# Shaping a nanobody against a PBECR4 domain-containing protein

The target is a PBECR4 domain-containing protein from the Bacillus cereus group, possibly a single domain of it.

Target sequence: MLSVTDLLTLEVKPTRSEISLLTIQQFYKEHLCDRLFVYSTDDPQRPKIKLRFKEENLGHLLGLQHIFEETKHGTKYVGQSGYDLIKTGELTFDLMRKTNKTGYKENETRILFFSFVYQILHNPDSVIFDPESLTIRTKLKADLIFYNELNKRYLHLFLDHYKKRPEIYFAKSFFDRKNDKLIAGQTSVNVTKMNIILD

Starting nanobody sequence: EVQLQASGGGLVQAGGSLRLSCAASRSISPVATSGWYRQAPGKQRELVASISPLGITKYPDSVKGRFAISRDNAENTVYLQMNSLKPEDTAVYYCNTKWRSTKEFWGQGTQVTVSS

Computed backbone of the complex, before any changes:
């Protein structure tokens, strides 16, 4: 069983038997929450990116809405309520599989890759996200993508900001693809400096 | 791309001390192994210190007890404290960072000269 510390330097996707949803929540709390990630970039429109992770956002980043959206109790598994169910050990891989086997399988890979967000945050490649320049259609809306390539797979952390506070960012979505179709043709942004400010 | 900038070299008498610094453009040492290497003229580059993401340090016998690697993640900087310097320590010193076993980033060298 992998520890929270093991998750910080993974080189391959863990198997379901090597990790628990509780371990992922502990990683998220210990290493992503309660701090501000500050990035400087070479894009004049985005000189600073100030990024936070909140407890209530974990379930969405793992894709839990795609597993529980068809249930009458689906709102229980979103936001802070969903986070708390992971933290208590009540929400597990087994529960997700029992509730929606197909939805679990469709989202398993992003859940197992989630801890790679730590490595993305410490060494991001970055592009401006412009859906109109893509060769595929998507309903996703975001300002930019932090990503890493890992063994011919692209791990995407989609970031968006508030119009009235454009330097304040949040993580909107996380997932992997076996191709670069969301990256290719997008304008690169160089992250020139990064630091972390603990709360 | 991670950029590394090494500094702190110079001329020092045998028995003296120097502290080298390696400033990184990103907070990479929490996810990567950082190290110091040296290369004397006509010789192969050799490891003199490394520090893992978990803070585990390693040294070859030739410098063990005299050199100490450390890091300050808040400053994105890795240090090499070199004590009890000998003329044999004269070399260009390079810092590097190894990420995911397959990517290496290297700093420019800083010259250390130890006179008798």
């Amino acid at each position: 069983m992998l520890s929270v510390t093991d998750l910080l330097t993974l080189e391959v996707k863990p198997t379901r038997s090597e990790i628990s949803l509780l371990t992922i929540q502990q990683f998220y709390k210990e290493h992503l929450c309660d701090r501000l990630f500050v990035y400087s970039t070479d894009d004049p429109q985005r000189p600073k990116i100030k990024l936070r992770f909140k407890e209530e956002n974990l379930g969405h980043l793992l894709g839990l809405q795609h597993i529980f959206e068809e249930t009458k109790h689906g709102t229980k598994y979103v936001g802070q309520s969903g986070y708390d169910l992971i933290k208590t050990g009540e929400l597990t891989f087994d529960l997700m599989r029992k509730t929606n086997k197909t939805g679990y399988k469709e989202n398993e890979t992003r859940i197992l890759f989630f801890s790679f967000v730590y490595q993305i945050l410490h060494n991001p490649d970055s592009v401006i996200f412009d859906p109109e320049s893509l060769t595929i259609r998507t309903k996703l809306k975001a300002d930019l993508i932090f990503y890493n390539e890992l063994n011919k797979r692209y791990l995407h952390l989609f970031l968006d900001h508030y119009k009235k506070r454009p330097e304040i960012y949040f993580a909107k979505s996380f997932f992997d693809r076996k191709n670069d179709k969301l990256i290719a043709g997008q304008t690169s942004v160089n992250v020139t400096k990064m630091n972390i400010i603990l709360d | 791309e991670v950029q590394l900038q090494a500094s702190g070299g110079g001329l020092v008498q045998a028995g003296g001390s120097l502290r080298l610094s390696c400033a990184a453009s990103r907070s990479i040492s929490p996810v990567a192994t950082s190290g110091w290497y040296r290369q004397a003229p006509g010789k192969q580059r050799e490891l003199v210190a490394s520090i893992s993401p978990l803070g585990i340090t390693k040294y070859p016998d030739s410098v063990k007890g005299r050199f100490a690697i450390s890091r300050d993640n808040a400053e994105n900087t890795v240090y090499l404290q070199m004590n009890s310097l000998k003329p044999e320590d004269t070399a260009v010193y390079y810092c590097n960072t190894k990420w995911r076993s397959t990517k290496e980033f290297w700093g420019q060298g800083t010259q250390v000269t130890v006179s008798s």

The site combines the target's helical T5, T9, Y118, Q119 and H122, its loop residues E11, N123 and P124, and strand residues including N148, L150, K193 and M194. All three of the binder's CDR loops reach it. Numbering is sequential along each chain, not by an antibody scheme.

Every structure and binding effect here is a computed prediction, not an experimental finding. Each variant is compared with the working design, the best one so far.

## CDR1 and the end of CDR3

Problem: Suppose P30V in CDR1 and F105W in CDR3 enter the binder. What happens to its binding?

Solution: Probably little change, so the starting sequence remains the working design. Valine rests against the target's Y118 and H122 as proline does, and either ring at 105 only grazes target N123. The binder's S27 loses its contacts with target H122 and M194.

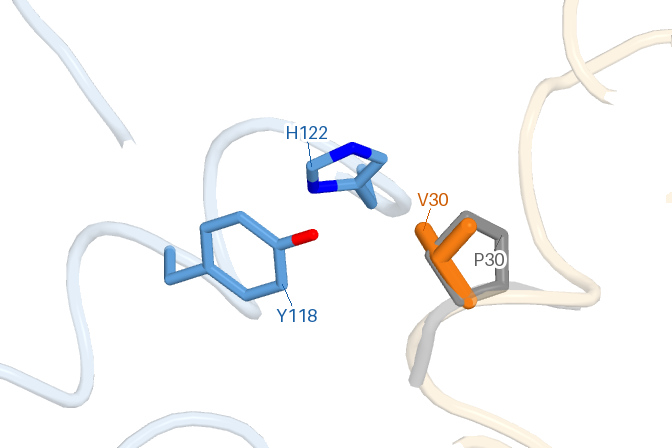
P30V beside target Y118 and H122, with the old side chain gray, the new one orange and target residues blue. Dashes in these pictures mark polar contacts in a single prediction; the text follows the consensus of the predictions, so the two can differ.

Problem: Does F105W alone make the nanobody a weaker binder?

Solution: No, a stronger one is predicted, and W105 is carried forward. Tryptophan still only brushes target N123, but the binder's S27 gains a hydrogen bond to target H122, so the benefit may be indirect. By comparison, P30V seems to cancel that benefit in the previous variant.

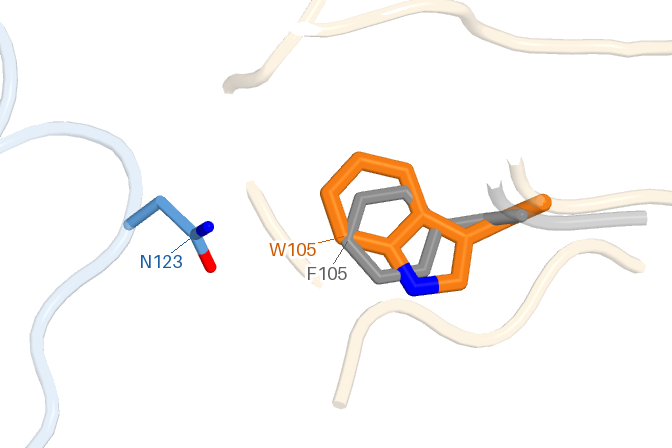
F105W with target N123.

Problem: Does a variant with R26L and V31I, both in CDR1, bind more tightly than the working design?

Solution: Yes, far more tightly in the prediction, and both edits are kept. Arginine hydrogen-bonds to target N123 and the backbone of P124 and V191. Leucine instead packs against N123, K193 and M194, while the binder's S25 gains a backbone-to-backbone hydrogen bond with M194. Isoleucine retains valine's target partners, Y118, Q119 and H122, with a little more nonpolar surface. Closer packing could explain the gain, but neither edit can claim it alone.

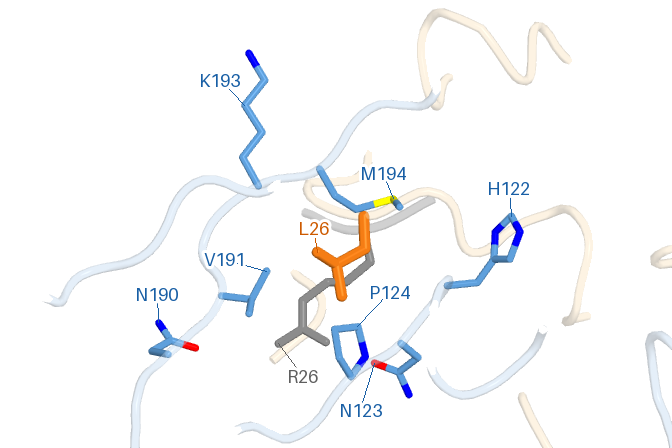
R26L among target N123, P124, V191, K193 and M194.

Problem: Explain briefly how L26F and S27Y, neighbours in CDR1, change binding.

Solution: They are predicted to erode it severely. Phenylalanine keeps leucine's partners and adds target P124, V191 and T192. Tyrosine lies against target H122 and I196 but forfeits serine's hydrogen bonds to H122. The binder's framework residue N76 also loses its bond to the target's M194 backbone. The added bulk apparently disturbs a close fit.

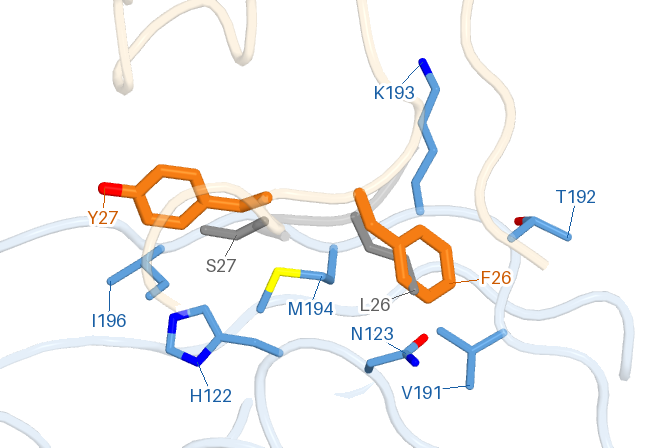
L26F and S27Y with target H122, N123, K193, M194 and I196.

## The loops across the helices and strands

Problem: Suppose the binder takes I31T in CDR1 and R100H in CDR3. How does binding respond?

Solution: It would probably weaken. Threonine keeps isoleucine's partners but is smaller and more polar. Histidine, like arginine, packs against target E11 and L150 and bonds to Q119, and it adds a bond to the L10 backbone. Elsewhere, the binder's E1 and W99 gain contacts while its L26 and L54 lose some. Reduced nonpolar surface at 31 or reduced positive charge at 100 could be responsible.

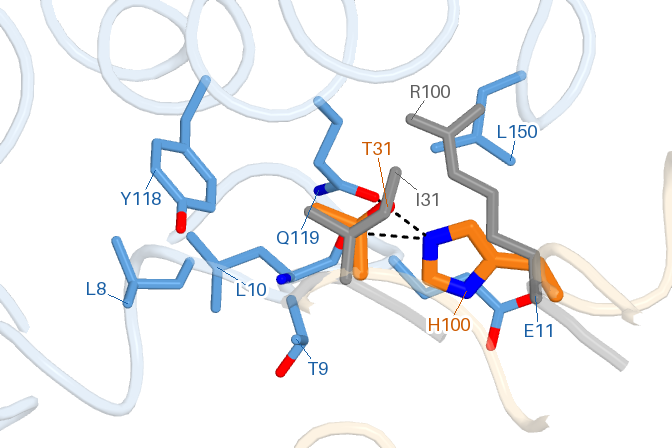
R100H and I31T with target L10, E11, Y118, Q119 and L150.

Problem: Do S27I in CDR1 and L54T in CDR2 make a weaker binder?

Solution: Yes, weaker by prediction. Isoleucine keeps the backbone bond to target H122 and packs against H122, M194, N195 and I196, but it has no hydroxyl to make serine's side-chain bond. Threonine scarcely reaches target T5, on which leucine rests. The binder's N76 again loses its bond to target M194, and its L26 slips off target N123.

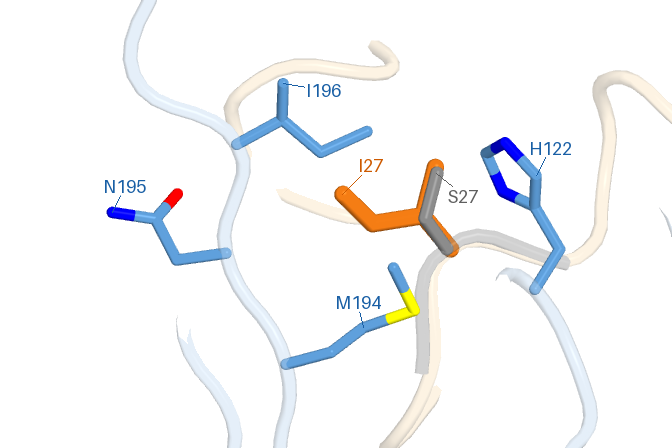
S27I with target H122, M194, N195 and I196.

Problem: Does the variant carrying P53R and L54I in CDR2 hold the target more tightly?

Solution: No, it is expected to bind far less tightly. Arginine keeps proline's packing against target T9 and adds a hydrogen bond to it, while isoleucine only skims target T5. These small shifts hardly explain so large a drop. Proline restricts the backbone, so its removal may unsettle the loop.

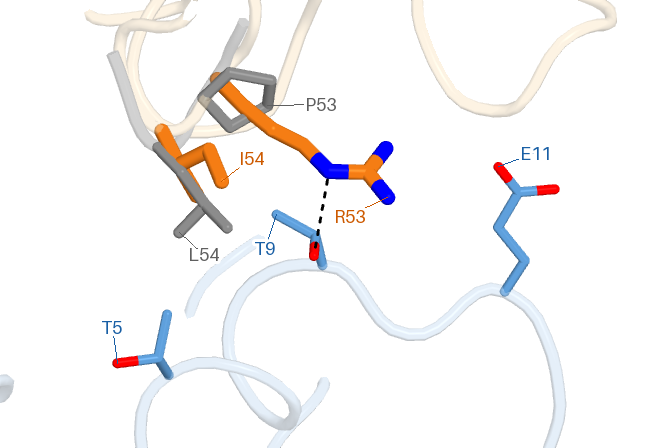
P53R and L54I with target T5, T9 and E11.

Problem: How do L26R and P30V in CDR1 affect binding?

Solution: They reduce modelled binding. Arginine regains its hydrogen bonds to target N123, P124 and V191, but leucine's packing against N123 and K193 goes, as does the backbone bond between binder S25 and target M194. Valine touches target Y118 as well as proline's partner, H122. The result fits a preference for leucine at 26, although P30V may share the cost.

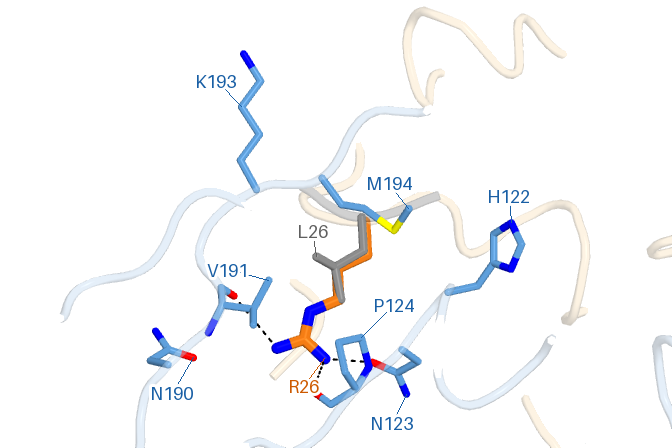
L26R with target N123, P124, V191, K193 and M194.

Problem: Suppose I28S in CDR1 is combined with P53D in CDR2. What becomes of binding?

Solution: It would likely weaken sharply. In the working design, I28 leans on target N123 and P53 on target T9. The variant cannot be placed reliably on the target, so its contacts are unknown. Both edits replace nonpolar side chains with polar ones, and either could be the cause.

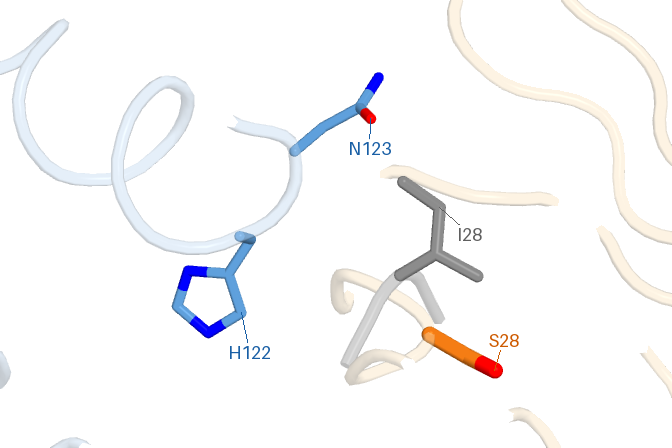
I28S with target H122 and N123.

## Binder positions 100 and 26

Problem: Does R100K in CDR3 weaken the binder?

Solution: No, predicted binding is about unchanged, and the working design keeps arginine. Lysine makes only glancing contact with target L10, Q119 and L150, giving up arginine's packing on E11 and L150 and its bond to Q119. Their shared positive charge, near the acidic E11, may matter more than those particular contacts.

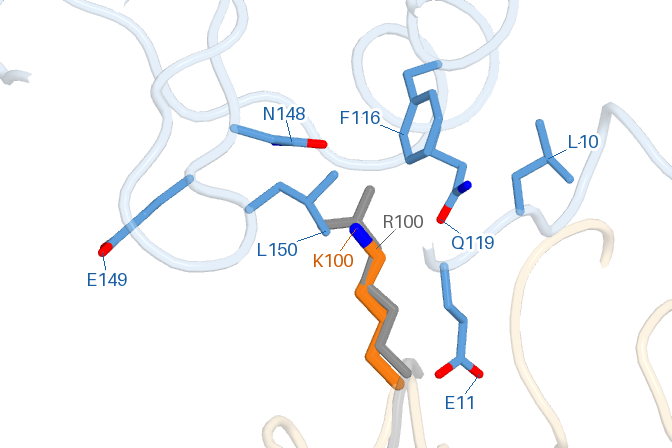
R100K with target L10, E11, Q119 and L150.

Problem: Does the CDR1 variant L26W bind more tightly than the working design?

Solution: No, computed binding is far weaker. Tryptophan bonds to the backbone of target H122 but abandons leucine's packing against N123, K193 and M194. The binder's S25 loses its bond to target M194, and its S27 loses its bonds to target H122. With only one edit involved, the likely reading is that the large ring displaces this stretch of the loop.

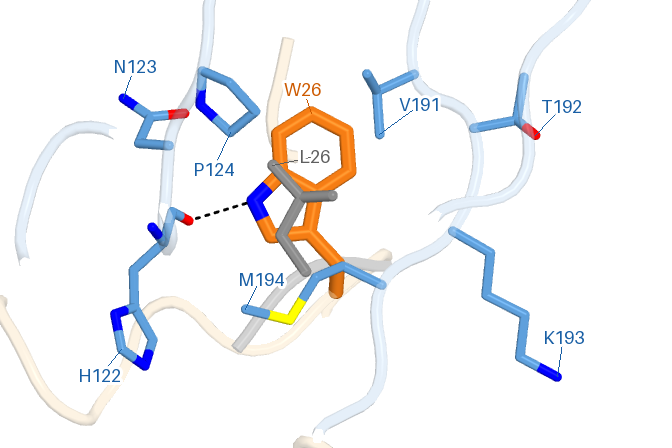
L26W with target H122, N123, K193 and M194.

Problem: Explain what L26G in CDR1 and L54V in CDR2 do to binding.

Solution: They cut predicted binding steeply. Glycine has no side chain to lay against target N123, K193 and M194, and it makes no lasting contact. Valine still packs on target T5, as leucine does. The emptied, more flexible position 26 is the likelier cause, though the edits are not separated.

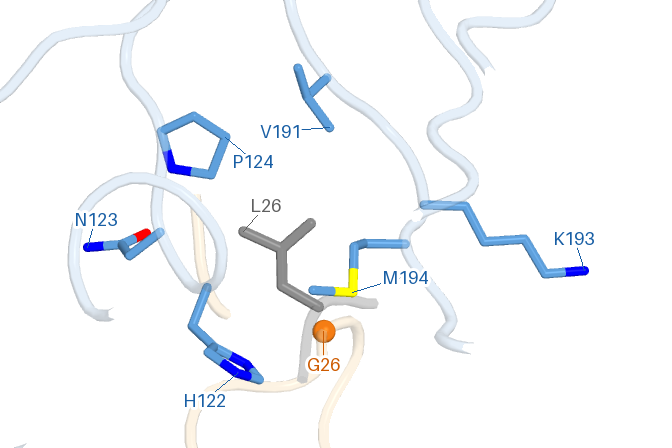
L26G with target N123, K193 and M194.

Problem: Suppose L26Y in CDR1 arrives with R100S in CDR3. What happens to binding?

Solution: It would probably fall a long way. No dependable arrangement of the complex emerges. The variant removes both the leucine that sits against target N123, K193 and M194 and the arginine beside target E11, Q119 and L150. A bulky ring at 26 and a missing charge at 100 are both plausible causes.

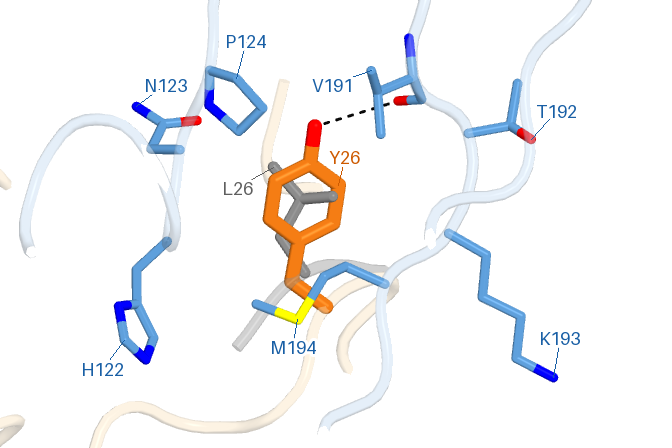
L26Y with target N123, K193 and M194.

## Contacts along the target's helices

Problem: Does P53L in CDR2 make the binder weaker?

Solution: Yes, much weaker according to the prediction. Leucine packs on target T9 just as proline does, yet in the other loops S27 loses a bond to target H122 and W99 loses contact with target N148. Proline may hold CDR2 in a shape that seats the whole binder, which would also fit the arginine and aspartate variants.

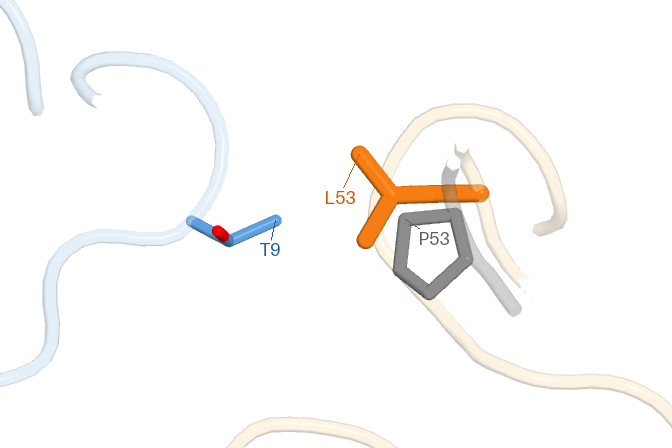
P53L with target T9.

Problem: Does the CDR3 variant R100E bind more tightly?

Solution: No, far less tightly is the expectation. Arginine's contacts with target E11, Q119 and L150 give way to an uncertain binding mode. Glutamate would bring negative charge near the target's E11 and E149. Repulsion is a reasonable inference, given that lysine is tolerated and the histidine and serine variants also lose ground.

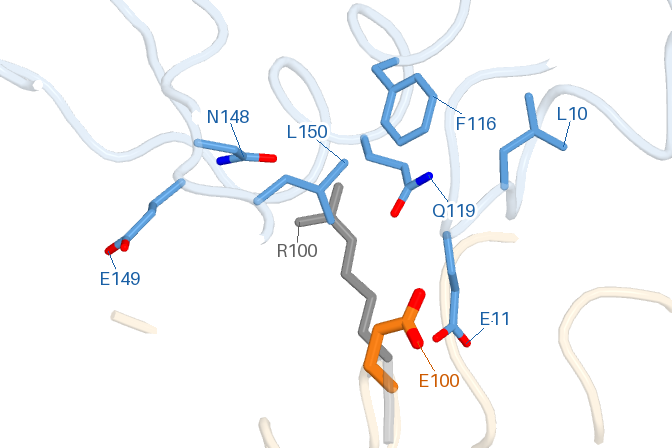
R100E, laid onto the earlier design's pose, with target E11, Q119, E149 and L150.

Problem: Briefly, how does P30Y in CDR1 alter binding?

Solution: It lowers predicted binding. Tyrosine extends proline's contact with target H122 to Y118 and I196, but the binder's W99 loses its packing on target N148. As with valine here, touching more of the target brings no gain, perhaps because proline's rigidity matters more.

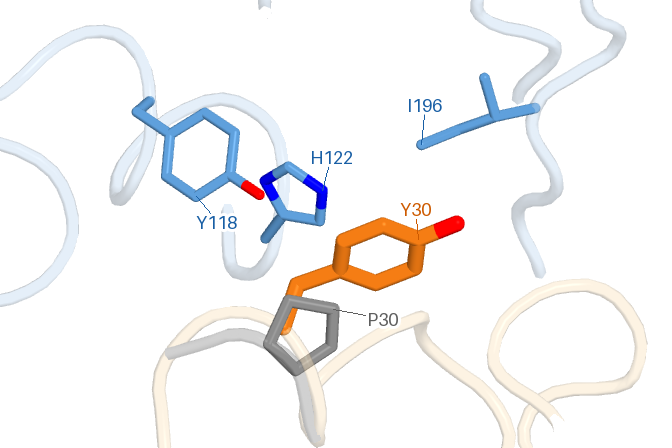
P30Y with target Y118, H122 and I196.

## What this target wants from a binder

The best design carries R26L, V31I and F105W. It is predicted to bind far better than the start, with a confidently modelled interface.

Final sequence: EVQLQASGGGLVQAGGSLRLSCAASLSISPIATSGWYRQAPGKQRELVASISPLGITKYPDSVKGRFAISRDNAENTVYLQMNSLKPEDTAVYYCNTKWRSTKEWWGQGTQVTVSS

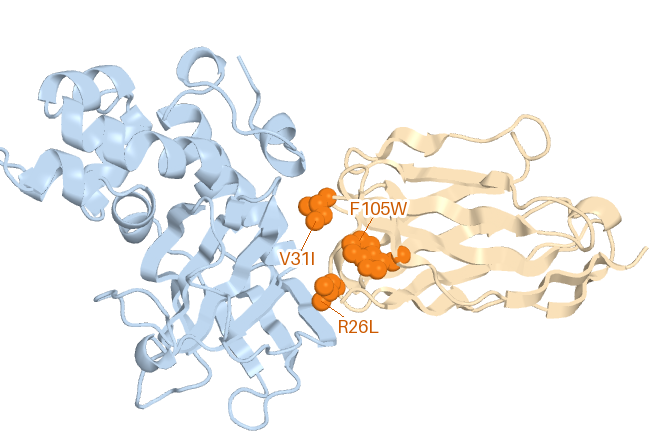
The whole final complex, with the target pale blue, the binder pale orange and the side chains that differ from the start as orange spheres.

The predictions favor an interface centred on CDR1. Binder position 26 suits a medium-sized aliphatic side chain, leucine, against target N123, K193 and M194. At 27, a small serine supplies hydrogen bonds to target H122. The binder's S25 and N76 bond to the target's M194 backbone, and several weaker variants lose one of those links. Isoleucines at 28 and 31 and leucine at 54 provide nonpolar packing, although none is tested in isolation.

The predictions also favor prolines at binder positions 30 and 53, and a positive arginine or lysine at 100 near target E11. Beside it, the binder's W99 bonds to target Q119 and rests on N148. Tryptophan at 105 helps despite having little direct contact.

On the same computed evidence, avoid aromatic rings or glycine at 26, bulky residues at 27, replacement of either proline, and negative charge at 100. Extra contacts are a poor guide on this surface, where the favored side chains are those that appear to preserve loop shape and the hydrogen bonds around them.